The starting design is a 123-residue nanobody (VHH) that sits against the strands and loops of its target, a cupin domain from Bacillota. All structures and binding effects described here are computed predictions, not measurements.

Target sequence: MEIERRENANGGKGTIFVKRILNEEELNGKCKMFAEVTIPAGCSLGYHVHSRESETYYIVKGQGEYNDNGTTRIVNPGDRTFTPDGCGHGIANNTEEELVFMALIIPD

Starting design: EVQLLESGGGEVQPGGSLRLSCAASGFTFSDFGMSWYRQAPGKQREWVSTIGDTGGTFYAESVKGRFTISRDNAKNTLYLQMSSLRAEDTAVYYCATRIIRRGPSGYRAKQYWGQGTLVTVKP

Folding the sequences together gives this model.
Amino acid sequence: MEIERRENANGGKGTIFVKRILNEEELNGKCKMFAEVTIPAGCSLGYHVHSRESETYYIVKGQGEYNDNGTTRIVNPGDRTFTPDGCGHGIANNTEEELVFMALIIPD
Amino acid sequence: EVQLLESGGGEVQPGGSLRLSCAASGFTFSDFGMSWYRQAPGKQREWVSTIGDTGGTFYAESVKGRFTISRDNAKNTLYLQMSSLRAEDTAVYYCATRIIRRGPSGYRAKQYWGQGTLVTVKP
Repeated sequence: MEIERRENANGGKGTIFVKRILNEEELNGKCKMFAEVTIPAGCSLGYHVHSRESETYYIVKGQGEYNDNGTTRIVNPGDRTFTPDGCGHGIANNTEEELVFMALIIPD
Repeated sequence: EVQLLESGGGEVQPGGSLRLSCAASGFTFSDFGMSWYRQAPGKQREWVSTIGDTGGTFYAESVKGRFTISRDNAKNTLYLQMSSLRAEDTAVYYCATRIIRRGPSGYRAKQYWGQGTLVTVKP
């Protein structure tokens, strides 16, 4: 499994890490991505809009400030998010501990 | 009952400007982000811009630098100032919001749309 390091992802702050759980062959064109995302303290994944796909986060560890299509809320372990086609989202770690979540992208 | 009512559309020459408005009612306007979408003839509806409940603004690449989204929470009104308009900006423009509520099994969200206002940029 490979870990991708992304600087200033989607205009966010600092570095995030993306560990893809399934490779492209295993995804079999049925999902675009299934990954574990780690956002270190003080880092963020910037706001971005999905087109012809949806994305779900499932929070595993830590706390995030989630921007749900322009509306902010706090997410904690066990919470899940859903961003449908045409909507945007972002997530920031404004805490001193790491934030970890699973991300799933399903194409339309 | 959530209601969104767009206005300000019309015909304009290339390079011209228009200001769209969206009057909102039936929810606490300041609690939610607001967005503009557009749909050109024969195309899928596409996202244009979003303004957050805390004031952050976000734009599609195709409109950055030409469009400015704003909101007036005292008037429950969303705006889109469009400038340097091009033929490809011709579309019906829709005001939208995604209202998020805590339910028994977690957060639930519903997208609401206005009826749209037509913007035509002459060739």

Residues are numbered sequentially along each chain, not by an antibody scheme. The binder's G33 in CDR1 and D53 in CDR2 hydrogen-bond to the target stretch G70 to T72, while its T50 and F58 lie against target Y47. In CDR3, R98 forms a salt bridge with target D68, I100 rests on target D68 and T71, and Y107 meets target R73. From the framework, Y37 reaches target G86 and W47 covers target V49.

Each design is made from, and compared with, the best one so far, called the parent sequence.

## Design 1: F58→Y

Q: Were the binder to carry F58→Y, how would it fare relative to the parent sequence?

A: Likely better. In CDR2, phenylalanine lies against target Y47. Tyrosine keeps that aromatic contact and adds a hydrogen bond to target N67, so its hydroxyl is the probable source of the gain. Y58 is carried forward.

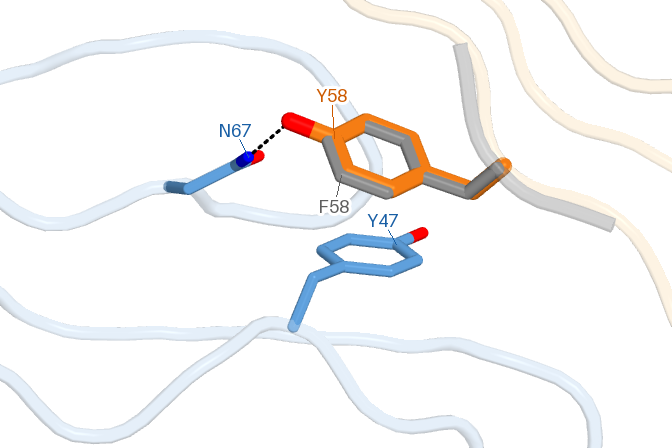
F58→Y beside target Y47 and N67, with the old side chain gray, the new one orange and the target's residues blue. The close-ups each come from a single predicted structure, whose polar contacts are dashed; the description keeps to bonds found in a majority of the models.

## Design 2: D53→E

Q: Good or bad for binding: D53→E?

A: Very bad, by prediction. The binder's D53 pairs backbone to backbone with target G70, rests on T71 and hydrogen-bonds to T72. With glutamate, no reliable pose emerges. The charge is the same, so the extra methylene probably pushes the carboxylate past its partners. D53 stays.

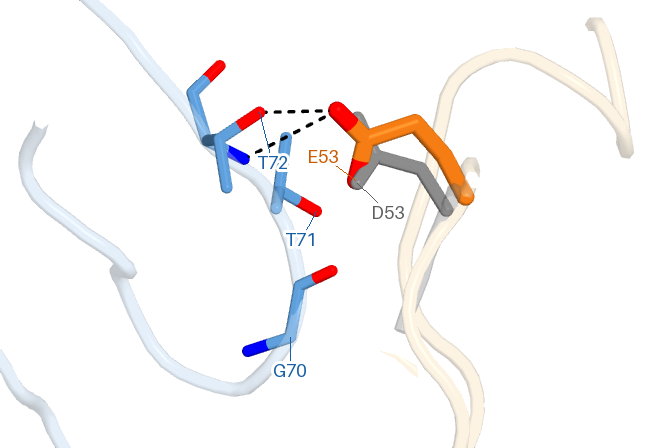
D53→E with target G70, T71 and T72.

## Design 3: G52→N + D53→N

Q: Which binds more tightly, the G52→N + D53→N variant or the parent sequence?

A: The parent sequence, by a wide predicted margin. In CDR2, N52 presses on target G70, which glycine only grazes, and binder T50 gains a hydrogen bond to target Y47. N53 keeps the backbone bond to target G70 but loses T71 and T72. That loss may outweigh the gains, though neither edit is tested alone. Both are dropped.

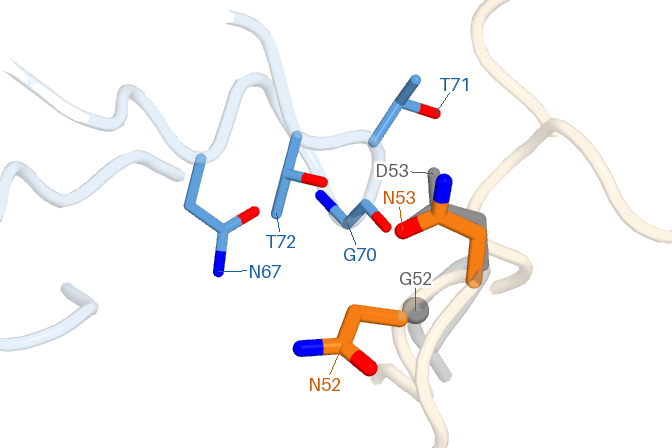
G52→N + D53→N with target N67, G70, T71 and T72.

## Design 4: S35→N + T54→Q + Y58→L

Q: How does predicted affinity change with S35→N + T54→Q + Y58→L?

A: It falls sharply, and the binder cannot be placed with confidence. S35 in CDR1 and T54 in CDR2 only brush target N69 and T72, respectively. Leucine at 58 lacks the ring that meets target Y47 and the hydroxyl that suits N67, making it a plausible but unproven cause. The parent sequence stands.

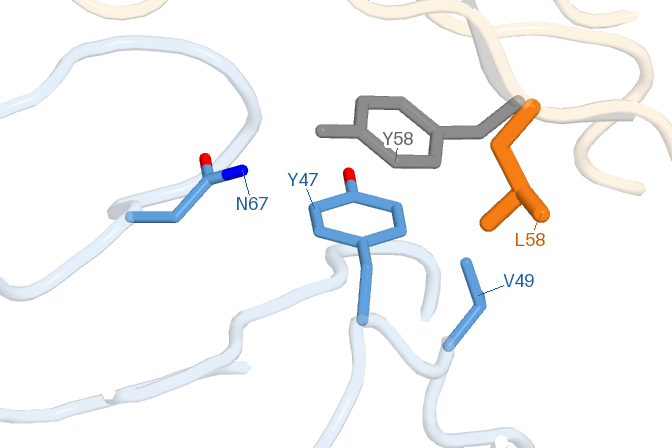
Y58→L laid onto the parent's pose, with target Y47, V49 and N67.

## Design 5: F32→T + G33→S + G52→Y

Q: Up, down or flat: where does F32→T + G33→S + G52→Y take binding?

A: Far down in the prediction, with no dependable pose. In CDR1, F32 lightly touches target T71 and the G33 backbone hydrogen-bonds to it, while G52 in CDR2 lies by target G70. Giving both glycines side chains may crowd this close approach, but the three effects cannot be separated. None is kept.

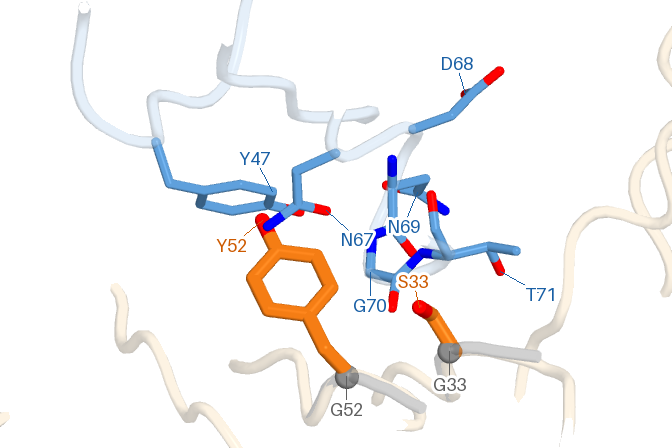
G33→S and G52→Y laid onto the parent's pose, with target Y47 and N67 through T71.

## Design 6: R98→N

Q: Should I prioritize R98→N when choosing which binders to make?

A: No; predicted binding falls steeply. Besides its salt bridge to target D68, R98 in CDR3 lies against target N69 and P84 and hydrogen-bonds to the backbone of F82. Asparagine is neutral and probably too short to span these partners, and the variant finds no settled position. R98 stays.

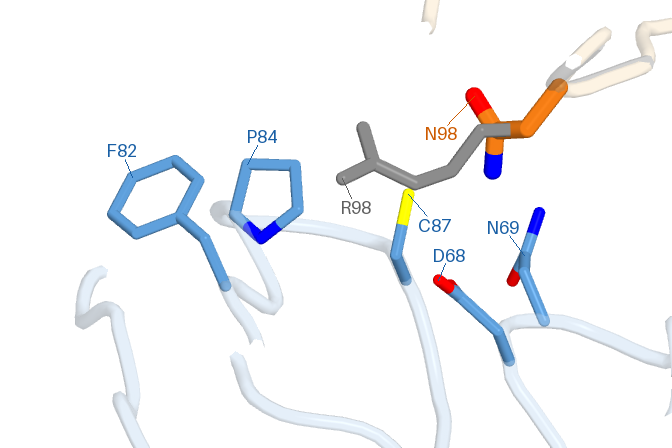
R98→N laid onto the parent's pose, with target D68, N69, F82, P84 and C87.

## Design 7: G52→L

Q: With G52→L, how would the binder compare with the parent sequence?

A: Likely far worse. Glycine at this CDR2 position makes only slight contact with target G70, so there is little to lose, yet leucine leaves no credible pose. This suggests that a bulky, branched side chain does not fit here. The edit is dropped.

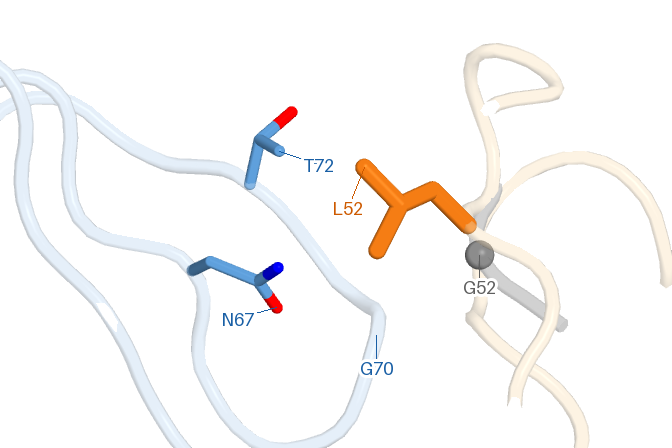
G52→L with target N67, G70 and T72.

## Design 8: R98→G

Q: Is R98→G good or bad for binding?

A: Bad, with a large predicted loss. Glycine removes the whole side chain that reaches target D68, N69, F82 and P84, and may also loosen the base of CDR3. The binder's placement becomes uncertain, and the parent sequence is retained.

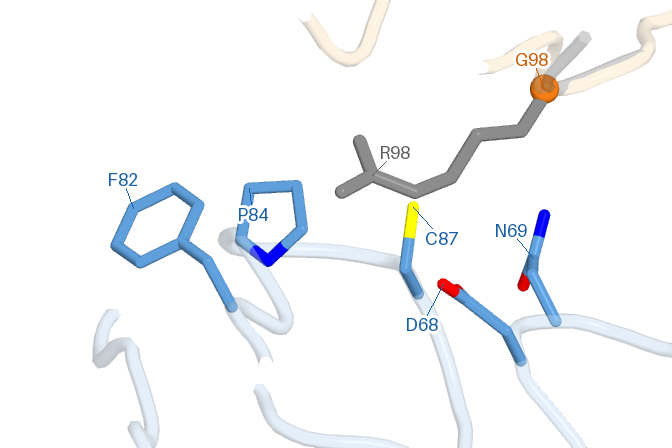
R98→G laid onto the parent's pose, with target D68, N69, F82, P84 and C87.

## Design 9: G52→A

Q: Compare the G52→A variant with the parent sequence: which holds the target more tightly?

A: The variant is predicted to. Alanine settles against target G70, which glycine hardly reaches. Because G70 has no side chain, the two surfaces can come close, and a methyl group seems to fill a gap too small for leucine. It may also steady the CDR2 backbone. A52 is carried forward.

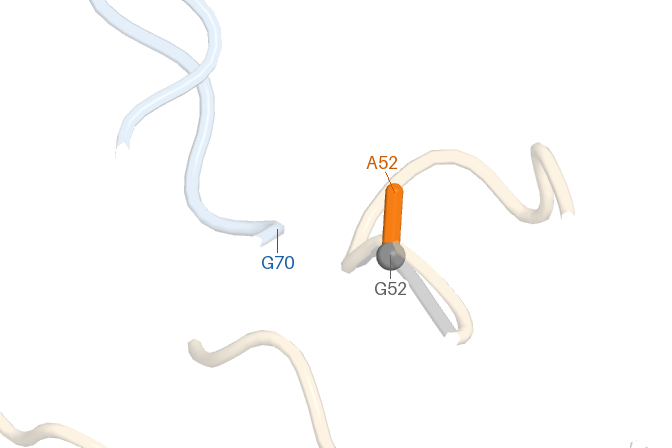
G52→A with target G70.

## Design 10: I99→V + Q111→G

Q: What happens to predicted affinity with I99→V + Q111→G?

A: It rises. Both edits lie in CDR3. Neither isoleucine nor valine at 99 makes lasting contact with the target, and glycine at 111 gives up glutamine's faint touch on target N69 and C87. The contacts do not explain the gain, and neither edit can take the credit alone. Both are carried forward.

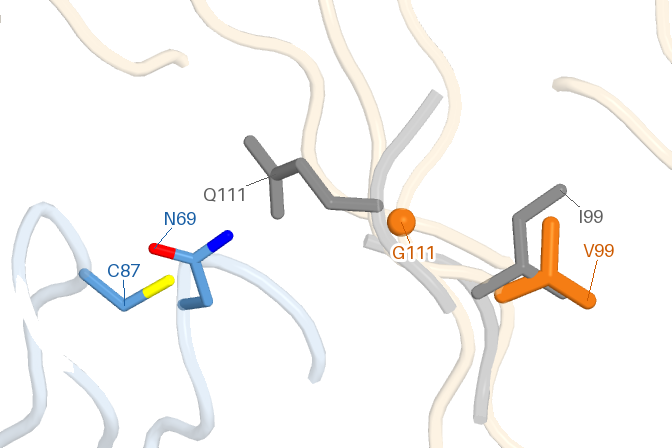
I99→V + Q111→G with target N69 and C87.

## Design 11: D31→S + V99→I + A109→G

Q: Does D31→S + V99→I + A109→G send binding up or down, or leave it flat?

A: Up, by prediction. Position 31 in CDR1 skims target T71 both before and after, and CDR3 positions 99 and 109 have no stable target partner in either form. An effect on loop shape or charge is possible, but the contacts offer no explanation. All three edits are kept, returning position 99 to isoleucine.

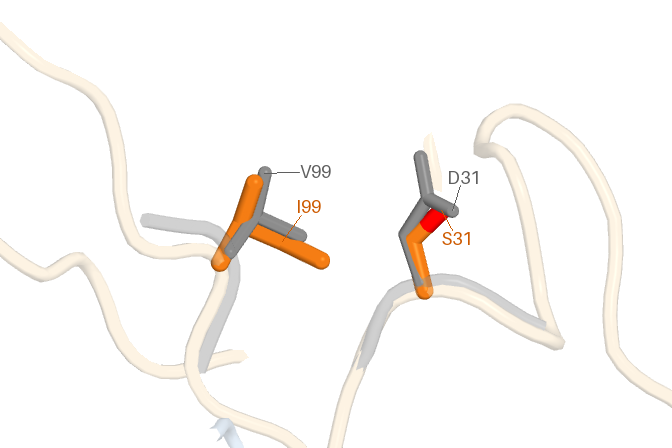
D31→S and V99→I, with no target residue close enough to be drawn.

## Design 12: A52→I + D53→L + T54→S

Q: Does A52→I + D53→L + T54→S deserve priority among binders to make?

A: No; binding is expected to be far weaker, and no clear pose remains. These CDR2 residues face target G70 to T72. Isoleucine probably overfills the space at 52, while leucine at 53 has no side-chain group to hydrogen-bond with target T72. The share of each edit, including the milder T54→S, is unknown. All are dropped.

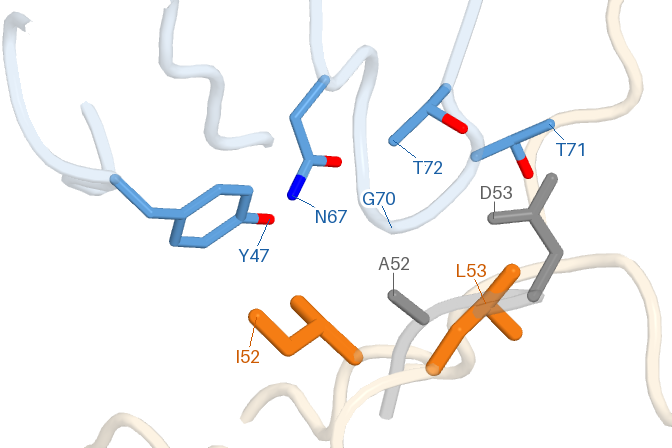
A52→I and D53→L with target Y47, N67, G70, T71 and T72.

## Design 13: Y58→N

Q: Were the binder to carry Y58→N, how would it rank against the parent sequence?

A: Likely far lower. Tyrosine both leans on target Y47 and hydrogen-bonds to N67, whereas the asparagine variant has no trustworthy pose. Asparagine can form hydrogen bonds too, so polarity alone seems insufficient without the ring's surface and reach. Y58 stays.

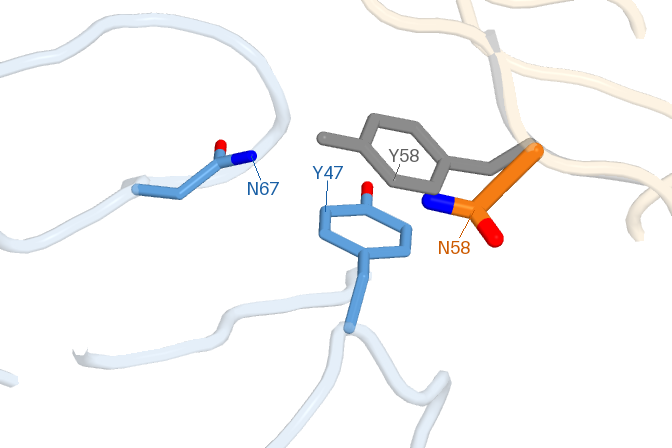
Y58→N laid onto the parent's pose, with target Y47 and N67.

## Design 14: S35→Y + R98→N + R108→Y

Q: Good or bad for binding: S35→Y + R98→N + R108→Y?

A: Very bad in the prediction, which gives no firm placement. In the current parent sequence, R98 lies against target N69, P84 and C87, without the earlier salt bridge. Binder S35 brushes target N69, and R108 in CDR3 touches target R80 despite their like charges. Any relief of that repulsion fails to rescue the design. R98→N, already costly alone, is a likely contributor. None is kept.

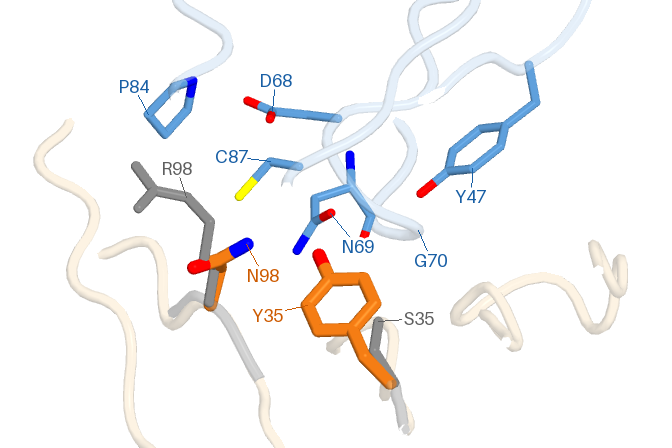
S35→Y and R98→N laid onto the parent's pose, with target Y47, D68, N69, G70, P84 and C87.

## Design 15: F32→Q + R98→G + R108→E

Q: Which is the tighter binder, the F32→Q + R98→G + R108→E variant or the parent sequence?

A: The parent sequence is computed to be much tighter. Glutamate at 108 could in principle attract target R80, but there is no reliable pose to show it. The design also removes the F32 ring, now resting on target T71, and the R98 side chain, whose loss may be enough by itself. The edits are dropped.

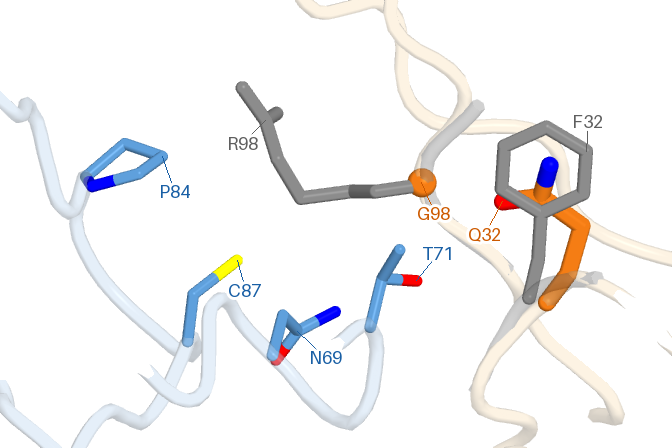
F32→Q and R98→G laid onto the parent's pose, with target N69, T71, P84 and C87.

## Design 16: R98→L

Q: What change in predicted affinity follows R98→L?

A: A large fall. Leucine offers a hydrophobic surface in place of the arginine lying along target N69, P84 and C87, yet no convincing complex results. Taken with asparagine and glycine, this suggests that the site needs arginine's length, its charged tip or both. R98 stays.

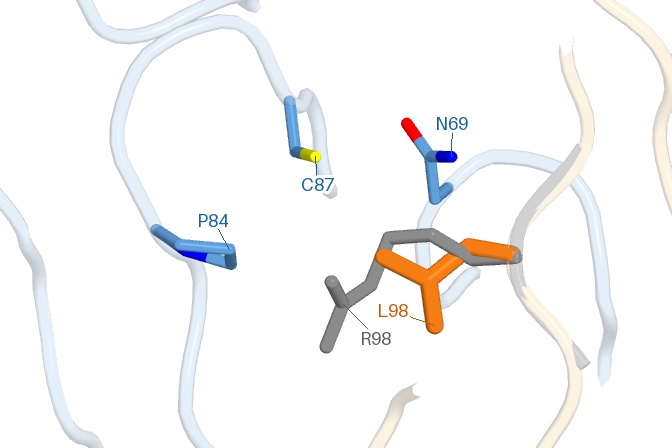
R98→L laid onto the parent's pose, with target N69, P84 and C87.

## Design 17: T54→S + Y58→F + S105→E

Q: Up, down or flat: how does T54→S + Y58→F + S105→E affect binding?

A: Predicted binding goes far down, and the pose is uncertain. Phenylalanine at 58 cannot keep the hydrogen bond to target N67. Binder T54 and, in CDR3, S105 only graze target T72 and R80, respectively. The starting design does dock with F58, so the missing hydroxyl may not be the whole cause. The parent sequence stands.

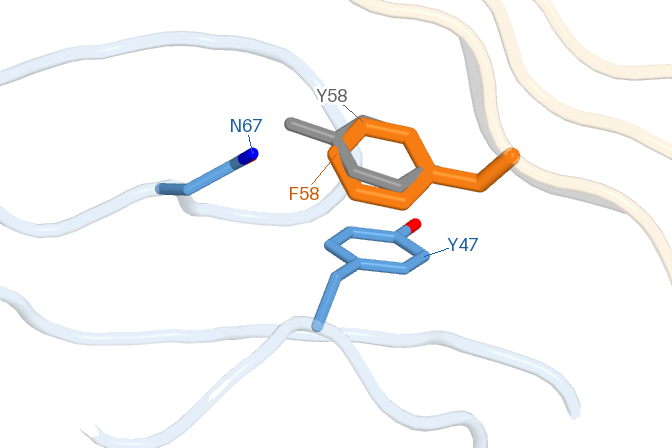
Y58→F laid onto the parent's pose, with target Y47 and N67.

## Design 18: A52→G

Q: Should I prioritize A52→G when picking binders to make?

A: No; modelled binding falls heavily. The edit removes the methyl group that meets target G70, and the binder no longer takes a well-defined position. Earlier parents dock with G52, so the edits made since may increase reliance on alanine, though the contacts do not show why. A52 stays.

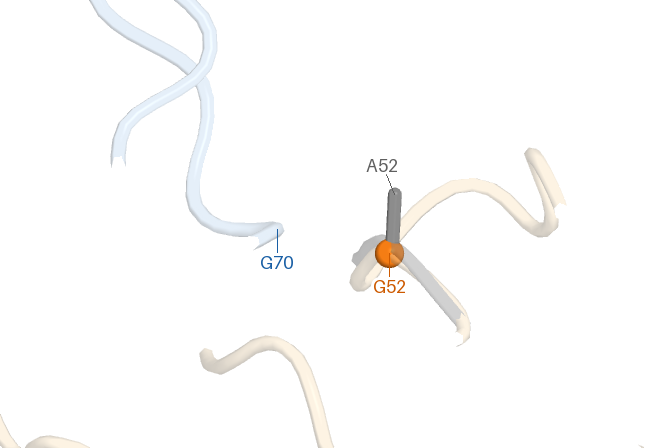
A52→G with target G70.

## The overall best and what the target wants

Design 11 is the overall best. It carries D31→S + G52→A + F58→Y + A109→G + Q111→G, has a confidently modelled interface, and is predicted to bind far better than the starting design.

Final design: EVQLLESGGGEVQPGGSLRLSCAASGFTFSSFGMSWYRQAPGKQREWVSTIADTGGTYYAESVKGRFTISRDNAKNTLYLQMSSLRAEDTAVYYCATRIIRRGPSGYRGKGYWGQGTLVTVKP

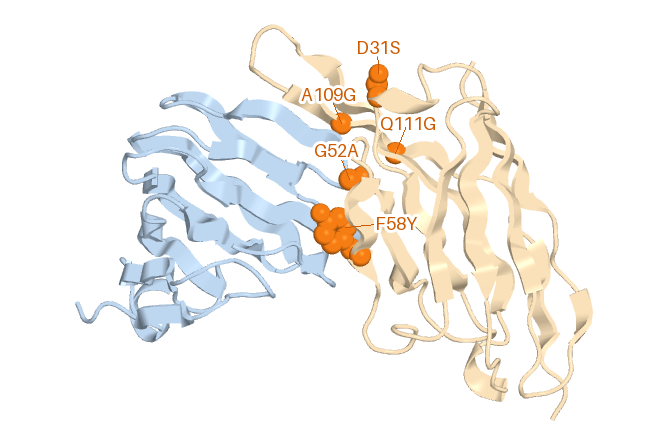
The whole final complex, with the target pale blue, the binder pale orange and the side chains that differ from the start as orange spheres.

The predictions favor a close fit between CDR2 and the target. That means alanine at binder position 52 against target G70, aspartate at 53 along target G70 to T72, and tyrosine at 58, with a ring for target Y47 and a hydroxyl for N67. In CDR3 they favor arginine at 98, reaching across target N69, P84 and C87.

Around this core, binder F32, G33 and I100 gather at target T71, and binder Y107 and R108 meet target R73 and R80. Framework Y37, Q44 and W47 contact target G86, R52 and the Y47 and V49 pair, respectively. None of these positions is edited alone, so their preferences remain open. Likewise, binder S31, G109 and G111 are supported only as parts of combined edits.

The predictions argue against bulky side chains or a return to glycine at 52, a longer acid at 53, loss of the tyrosine ring or hydroxyl at 58, and shorter, uncharged replacements for arginine at 98.